Tuning a minibinder against a DUF4298 protein

The target is a DUF4298 domain-containing protein from Flavobacteriales: MNKRYENISKMNDILAKLENTLTKAQEVLEEWKAIQPEYDQLVAYYDSKQWRQDYFDSNDGKIPDEVPQWVLTQDAIFDAIGTQFYLADEYRTLLDKIKAKEMNP

The starting design is a 76-residue minibinder: QSRWDIAAEFNNAAYQRKSELSADAKRVVAAFATSVASGLSVDEVLAKVEDVAANDDELAQEVLDVIKEEQLPKLQ

Backbone model:
């Protein structure tokens, strides 16, 4: 039956797409876990008197141009912290959706 | 309400006001949020708020506008 074989093909395409998505998710998750100690260092720097002094020196042009200074902009670290909170909450929402499907057979 | 949820609320409130807040206010709220998420006690949070209030009334008001004082007791 053409419809049966079309459905098998459709399900195979869905599986391939799912497998690819899960492979990418696993790779990102491992990298995200691995960066947590460095994230903690960045947050501690942002909270320090040193960051504030460096921020003002950067704004005053006292730091040589060859030193990368994106980290000394007003919002760069703030945005990264906010992004991690946002993504962590999105992953929790996804987990809740998956768990709810198992409770509604 | 979990500690993580409260921390995320602090950070999200600051993010929604990102263009209106001073650099110091954003830094203080982000540090409070990450500390709360990591288990900072209610007493430690209140002490940090008190330190901000003692040193800079405008900064203290910015931070309190984001944190909404009602949320601090919920960290117990």
């Amino acid at each position: 039956m053409n419809k049966r074989y079309e459905n098998i093909s459709k399900m195979n395409d869905i599986l391939a797409k799912l497998e690819n998505t899960l492979t990418k998710a696993q790779e990102v998750l491992e990298e995200w876990k691995a960066i947590q100690p460095e994230y903690d260092q960045l947050v501690a720097y942002y909270d320090s008197k040193q960051w504030r002094q460096d921020y003002f020196d950067s704004n005053d042009g006292k730091i040589p141009d060859e030193v990368p200074q994106w980290v000394l902009t007003q919002d760069a670290i703030f945005d990264a912290i906010g992004t991690q909170f946002y993504l962590a909450d999105e992953y929790r929402t996804l987990l809740d959706k998956i768990k709810a499907k198992e409770m509604n057979p | 309400q979990s500690r993580w949820d409260i921390a995320a609320e602090f950070n999200n409130a600051a993010y929604q006001r990102k263009s209106e807040l001073s650099a110091d206010a954003k830094r203080v709220v982000a540090a409070f949020a990450t500390s709360v998420a990591s288990g900072l006690s209610v007493d430690e949070v209140l002490a940090k708020v008190e330190d901000v209030a003692a040193n800079d009334d405008e900064l203290a008001q910015e931070v309190l506008d984001v944190i909404k004082e009602e949320q601090l007791p919920k960290l117990q």

The site is mostly helical. The target's Phe78, Ile81 and Phe85 form a hydrophobic strip, with Gln74, Asp75 and Asp79 toward one end and Asp89 and Arg92 toward the other. Alongside lies a mixed surface that includes Val43, Tyr46, Asp47, Trp51, Arg52 and Tyr55. The binder lays its first two helices across this face.

All structures and binding effects here come from computation, not measurement. Each mutant makes its replacements in the best binder so far, the incumbent.

The first mutant changes Ala7 to Thr and Lys18 to Glu, both in helix 1. Ala7 rests on the target's Phe85, while Lys18 lies against target Asp75 and Phe78 and pairs with Asp79. Once these replacements are introduced, the predicted interaction weakens sharply, and no reliable pose emerges. A carboxylate facing two aspartates is the likely problem, though the threonine may contribute.

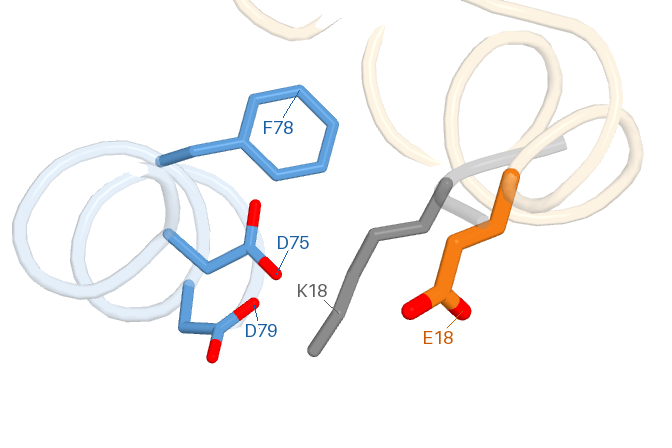
Lys18 to Glu near target Asp75, Phe78 and Asp79, with the old side chain gray, the new one orange and target residues blue. These views use one predicted model apiece and draw its polar contacts as dashes; a bond that most other predictions lack is treated as absent in the text.

Next come Asp5 to Glu and Ala33 to Lys. Asp5 forms a salt bridge with target Arg92, close to Asp89, and Ala33, in helix 2, touches target Phe85. Compared with the incumbent, this binder shows a large loss of predicted affinity. It cannot be placed with confidence. I suspect the charge pushed against Phe85, but the two effects are not separated.

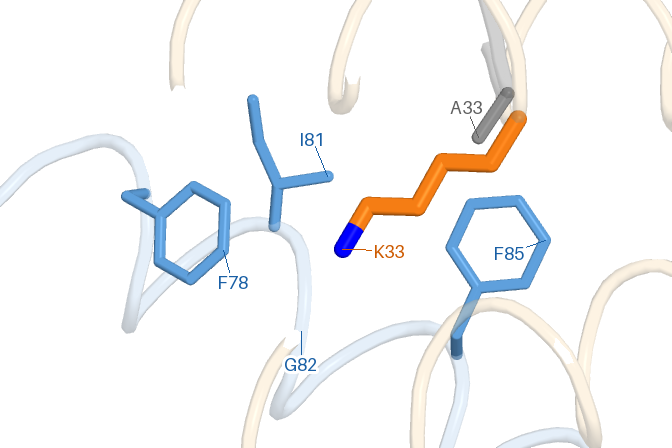
Ala33 to Lys beside target Phe78, Ile81, Gly82 and Phe85.

In helix 2, Ala23 to Gly is paired with Ala31 to Glu. Ala23 sits against target Tyr55 and Gln74, and Ala31 against target Asp47. With both in place, modelled binding is weaker. Gly23 only grazes the target, Glu31 puts its negative charge beside Asp47, and the binder's Lys26 lets go of Gln74. Lost packing and repulsion could each be responsible.

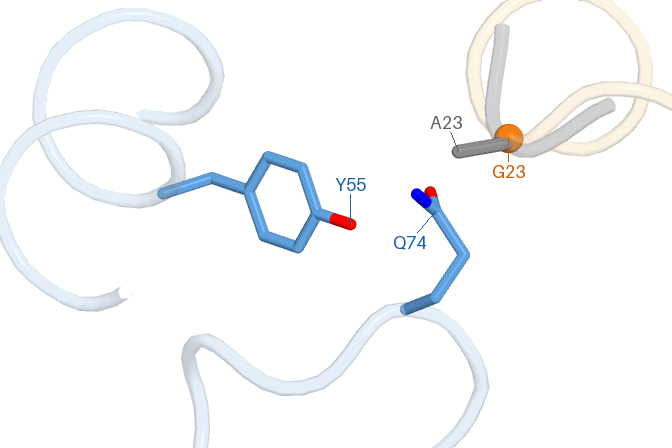
Ala23 to Gly with target Tyr55 and Gln74.

Another mutant takes Tyr15 to Arg and Lys26 to His. Both original residues touch target Phe78, and Lys26 also hydrogen-bonds to target Gln74 and pairs with Asp75. This yields a binder expected to grip far less firmly, with no dependable pose. Histidine is shorter than lysine and mostly neutral, so it probably cannot keep the salt bridge; the arginine's share is unknown.

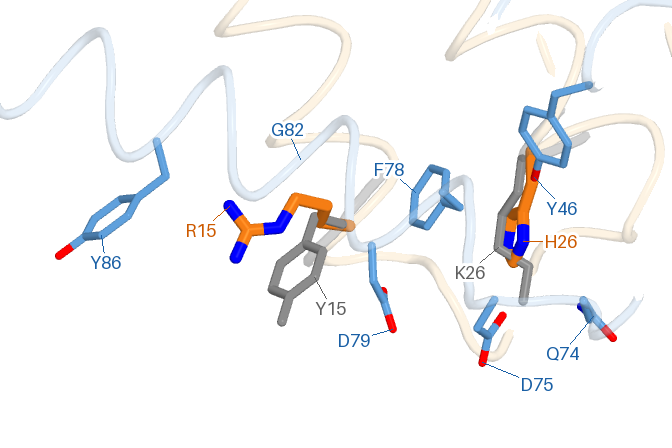
Lys26 to His and Tyr15 to Arg around target Gln74, Asp75, Phe78 and Asp79.

Three helix 1 replacements follow: Trp4 to Lys, Asn11 to Glu and Lys18 to Tyr. Trp4 covers target Phe85 and Ala88, Asn11 also meets Phe85, and Lys18 bridges to target Asp79. Predicted recognition of the target is much poorer. The geometry is uncertain, but giving up both an aromatic contact and a salt bridge would plausibly be costly.

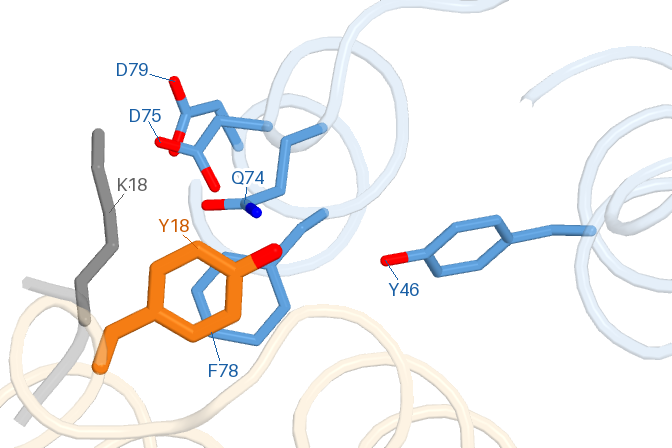
Lys18 to Tyr near target Asp75, Phe78 and Asp79.

Tyr15 to Phe, Lys18 to Ile and Ala23 to Leu make the binding face more hydrophobic. The first two positions contact target Phe78, and the third target Tyr55 and Gln74. Once they are introduced, the computed interaction weakens greatly and the pose is unresolved. Isoleucine cannot answer the aspartates as lysine does, and leucine may crowd its neighbours.

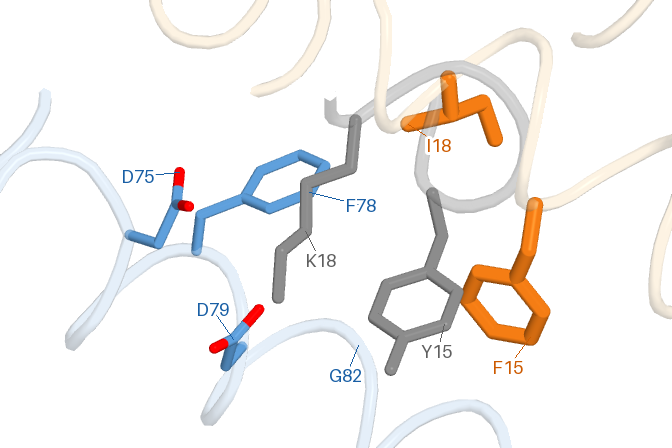
Tyr15 to Phe and Lys18 to Ile with target Asp75, Phe78 and Asp79.

Arg27 to Tyr comes alone. This helix 2 arginine lies on target Tyr46 and Trp51 and hydrogen-bonds to the Asp47 backbone, although it is near the target's like-charged Arg52. Against the incumbent, the mutant loses predicted affinity and has no well-defined pose. Arginine's reach and hydrogen bonding seem to be worth more than any repulsion costs.

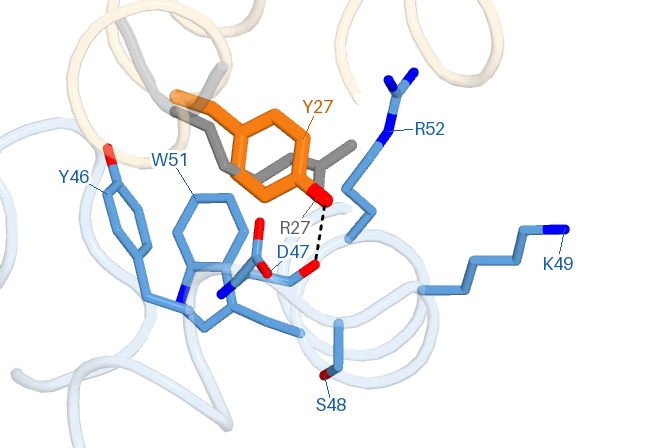
Arg27 to Tyr among target Tyr46, Asp47, Trp51 and Arg52.

The next mutant combines Tyr15 to Glu, Arg27 to Leu and Ala30 to Lys. On the target, Tyr15 touches Phe78, Arg27 touches Tyr46 and Trp51, and Ala30 touches Ile81. With these in place, predicted binding is weaker. The binder shifts: Glu15 hydrogen-bonds to target Gln74, Leu27 finds target Trp51, Arg52, Tyr55 and Phe56, and Lys30 pairs with target Asp75. These gains apparently fail to repay the losses, which include binder Asp5's bridge to Arg92.

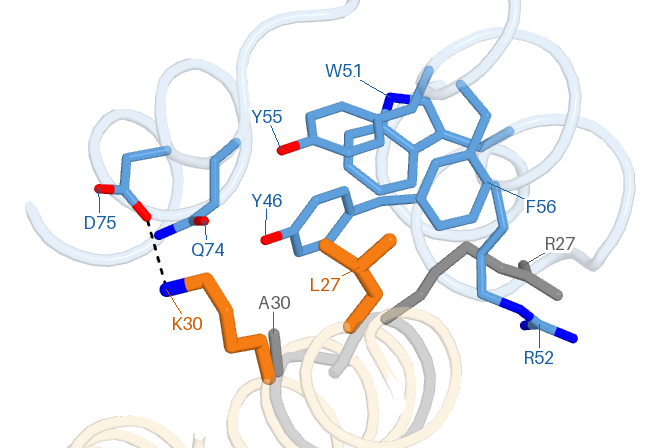
Arg27 to Leu and Ala30 to Lys with target Trp51, Tyr55, Phe56 and Asp75.

Asn11 to Arg and Arg27 to Asn exchange two side chains, the first lying on target Phe85 and the second on target Tyr46 and Trp51. The swap yields a binder predicted to hold much less firmly, with no trustworthy placement. Asparagine is probably too short to do Arg27's job, and the new arginine may suit the hydrophobic strip poorly.

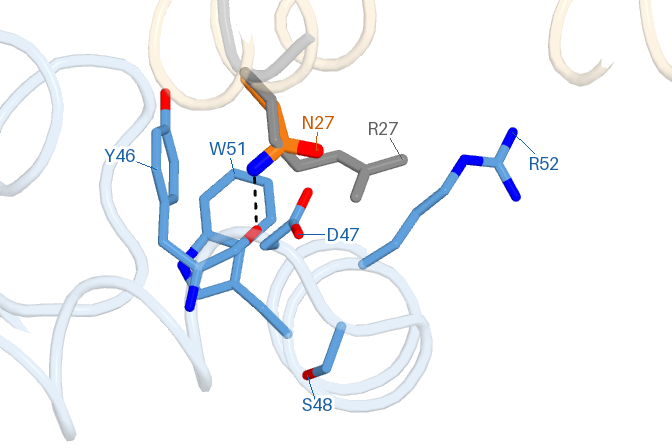
Arg27 to Asn near target Tyr46, Asp47 and Trp51.

Arg27 to Tyr returns with Trp4 to Val, which removes the ring lying over target Phe85 and Ala88. Modelled recognition is poorer than the incumbent's. Tyr27 hydrogen-bonds to the backbone of target Tyr46 and Ser48, but Val4 makes no lasting contact. Since Tyr27 is unfavorable by itself, valine's effect is hard to judge.

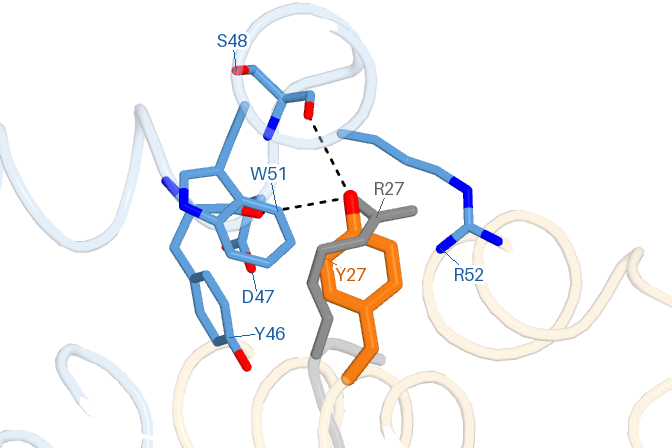
Arg27 to Tyr beside target Tyr46, Ser48 and Arg52.

Now Ala7 goes to Lys and Tyr15 to Ala, at positions resting on target Phe85 and Phe78 respectively. Once both are introduced, the predicted interaction strengthens greatly, and this mutant becomes the incumbent. Lys7 just brushes target Asp89, and Ala15 has no consistent partner. Elsewhere, binder Leu21 and Arg27 gain hydrogen bonds to target Gln74 and the Ser48 backbone respectively, and binder Val29 reaches Phe78, while Trp4 leaves Phe85 and Ala88. Removing the tyrosine may let the helices settle, and lysine may suit the acidic surroundings, but the direct contacts do not explain so large a gain.

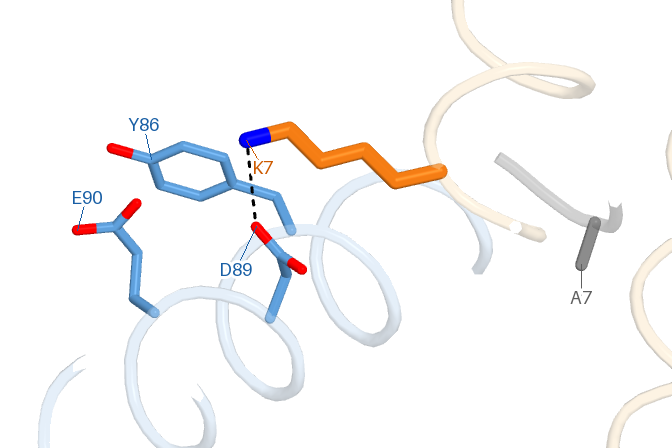
Ala7 to Lys with target Tyr86, Asp89 and Glu90.

On this background, Lys48 to Ala removes a helix 3 side chain that forms a salt bridge with target Asp47. The mutant shows a large loss of computed affinity and no convincing pose. As a single replacement, it is good evidence that this lysine matters, presumably through that charge pair.

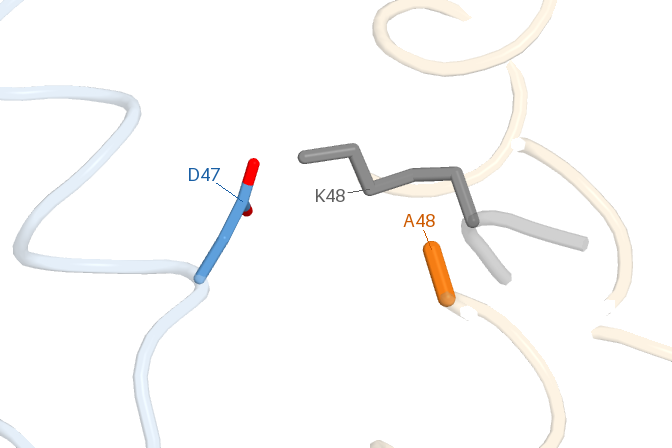
Lys48 to Ala opposite target Asp47.

Ala23 to Phe, Lys26 to Arg and Val52 to Lys come together. On the target, Ala23 touches Tyr55 and Gln74, Lys26 engages Asp75 and Phe78, and Val52, from helix 3, leans on Asp47. With these in place, binding is predicted to be far weaker, and the arrangement is unclear. Phenylalanine may be too large here, though neither other replacement is cleared.

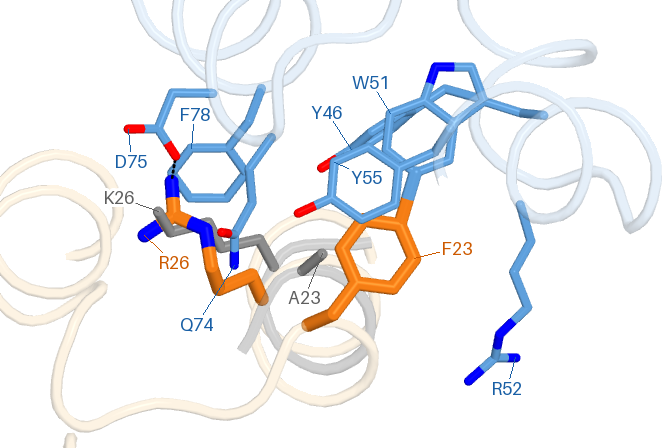
Ala23 to Phe and Lys26 to Arg near target Tyr55, Gln74, Asp75 and Phe78.

The following mutant carries Leu21 to His, Thr34 to Ile and Ala54 to Lys. Leu21, in a loop, hydrogen-bonds through its backbone to target Gln74; Thr34 nestles among target Val43, Ile81 and Phe85; and Ala54, in another loop, skims target Lys49. The resulting binder is expected to grip far less firmly. Without a reliable pose, crowding by isoleucine and repulsion between the lysines are only guesses.

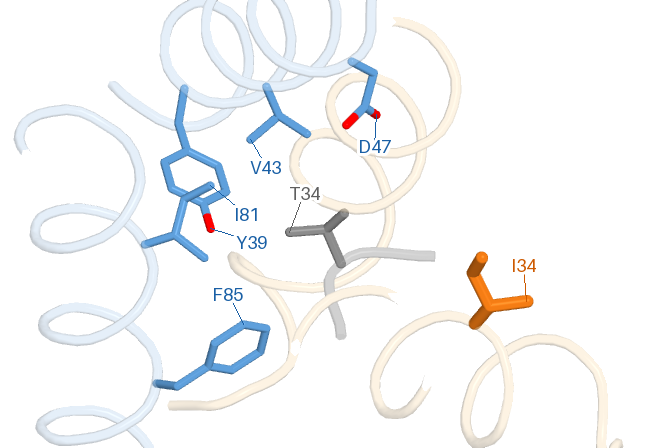
Thr34 to Ile among target Val43, Ile81 and Phe85.

Ala33 to Ile enlarges a side chain that touches target Phe85. Predicted recognition is better, and the mutant takes over as incumbent. Ile33 itself keeps no stable contact, but binder Trp4 returns to target Ala88 and hydrogen-bonds to Asp89. Meanwhile the binder's Leu21 loses its hydrogen bond and Thr34 leaves Phe85. The benefit looks indirect, perhaps a small adjustment in how the helices sit.

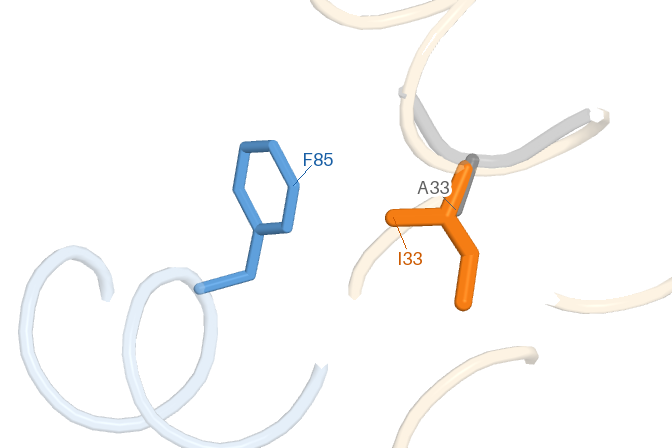
Ala33 to Ile beside target Phe85.

Next, Ala23 to Tyr accompanies Val52 to Lys, where alanine meets target Tyr55 and Gln74 and valine meets target Asp47. Once they are introduced, the modelled interaction weakens severely, leaving no credible pose. This fits a shortage of room at position 23, but Lys52 accompanies both aromatic replacements there and could equally be responsible.

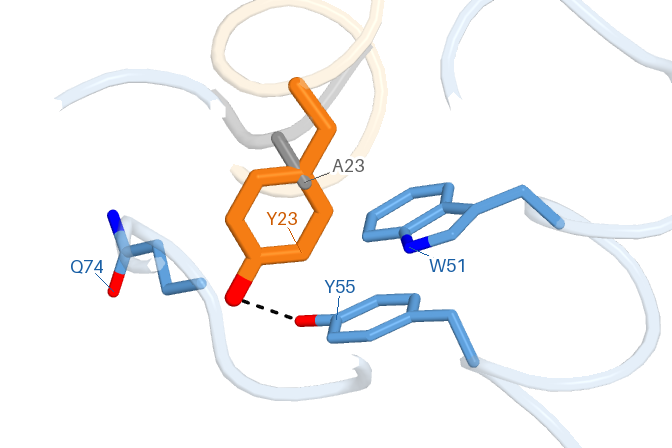
Ala23 to Tyr with target Trp51, Tyr55 and Gln74.

Lys26 to Arg is then paired with Thr34 to Lys. Lys26 engages target Gln74, Asp75 and Phe78, while Thr34 lies on target Val43 and Ile81. Relative to the incumbent, predicted affinity falls steeply, and the binder's position is ill-defined. A charge against those hydrophobic residues is probably costly, and arginine may not reproduce lysine's fit.

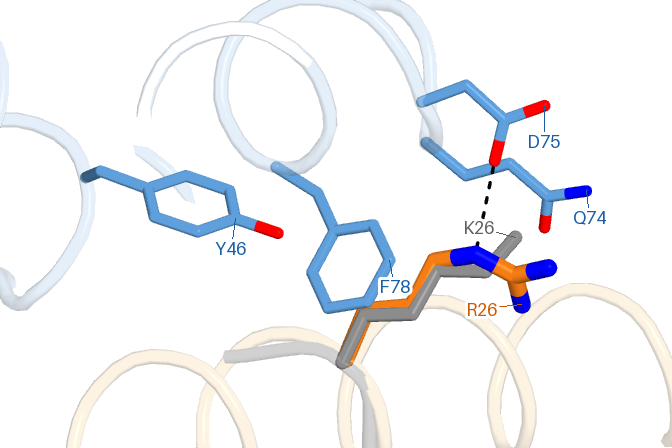
Lys26 to Arg near target Tyr46, Gln74, Asp75 and Phe78.

Another mutant brings Asn11 to Tyr, Ile33 back to Ala, and Glu62 to Arg in helix 4. Asn11 now hydrogen-bonds to the backbone of target Gly82; the other two have no persistent target contact. With these in place, predicted binding is stronger, and all three are kept. Tyr11 spreads over target Phe78, Ile81, Gly82 and Phe85 and hydrogen-bonds to the Phe78 backbone. Ala33 regains Phe85, and Arg62 remains without a steady partner. A ring filling the space over a glycine is an attractive explanation, although tyrosine is never tested alone.

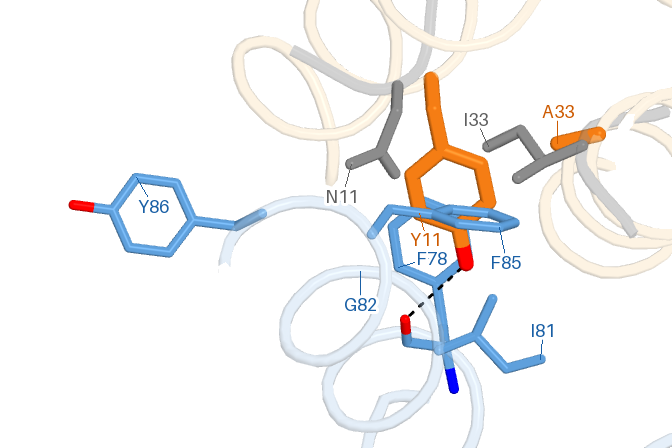
Asn11 to Tyr and Ile33 to Ala with target Phe78, Ile81, Gly82 and Phe85.

That mutant is the best overall, predicted to bind far better than the start, with a confidently modelled interface. It retains Ala7 to Lys, Asn11 to Tyr, Tyr15 to Ala and Glu62 to Arg: QSRWDIKAEFYNAAAQRKSELSADAKRVVAAFATSVASGLSVDEVLAKVEDVAANDDELAQRVLDVIKEEQLPKLQ

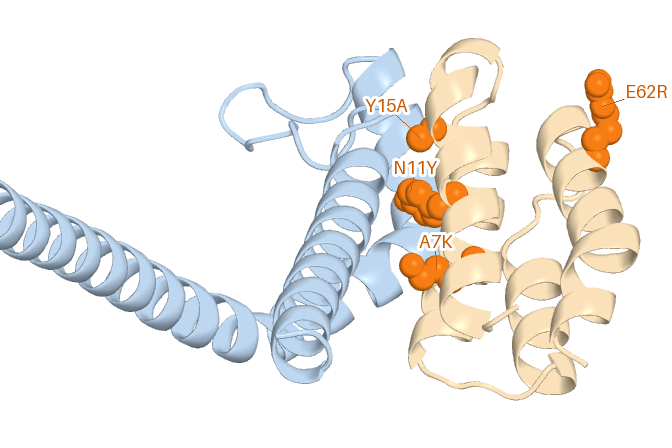
The whole final complex, with the target pale blue, the binder pale orange and side chains that differ from the start as orange spheres.

The predictions favor a binder that covers the target's hydrophobic strip closely and meets the surrounding charges with opposite ones. On the binder, that means aromatic rings at 4 and 11, compact residues at 29, 30, 33, 34 and 37, and lysine at 7 together with alanine at 15. Around the rim, binder Lys18 and Lys26 serve the target's Asp75 and Asp79 patch, Lys48 pairs with target Asp47, and Arg27 reaches the target backbone from Tyr46 to Ser48. Binder aspartates answer the target's arginines, Asp5 at Arg92 and Asp24 and Asp56 at Arg52.

The clearest things to avoid, each shown by a single replacement, are losing the binder's Lys48 or Arg27. Combined replacements also argue, less directly, against altering Lys18 or Lys26, departing from alanine at 23 or threonine at 34, pushing lysine into positions 30, 33 or 52, and placing an acid beside the target's aspartates.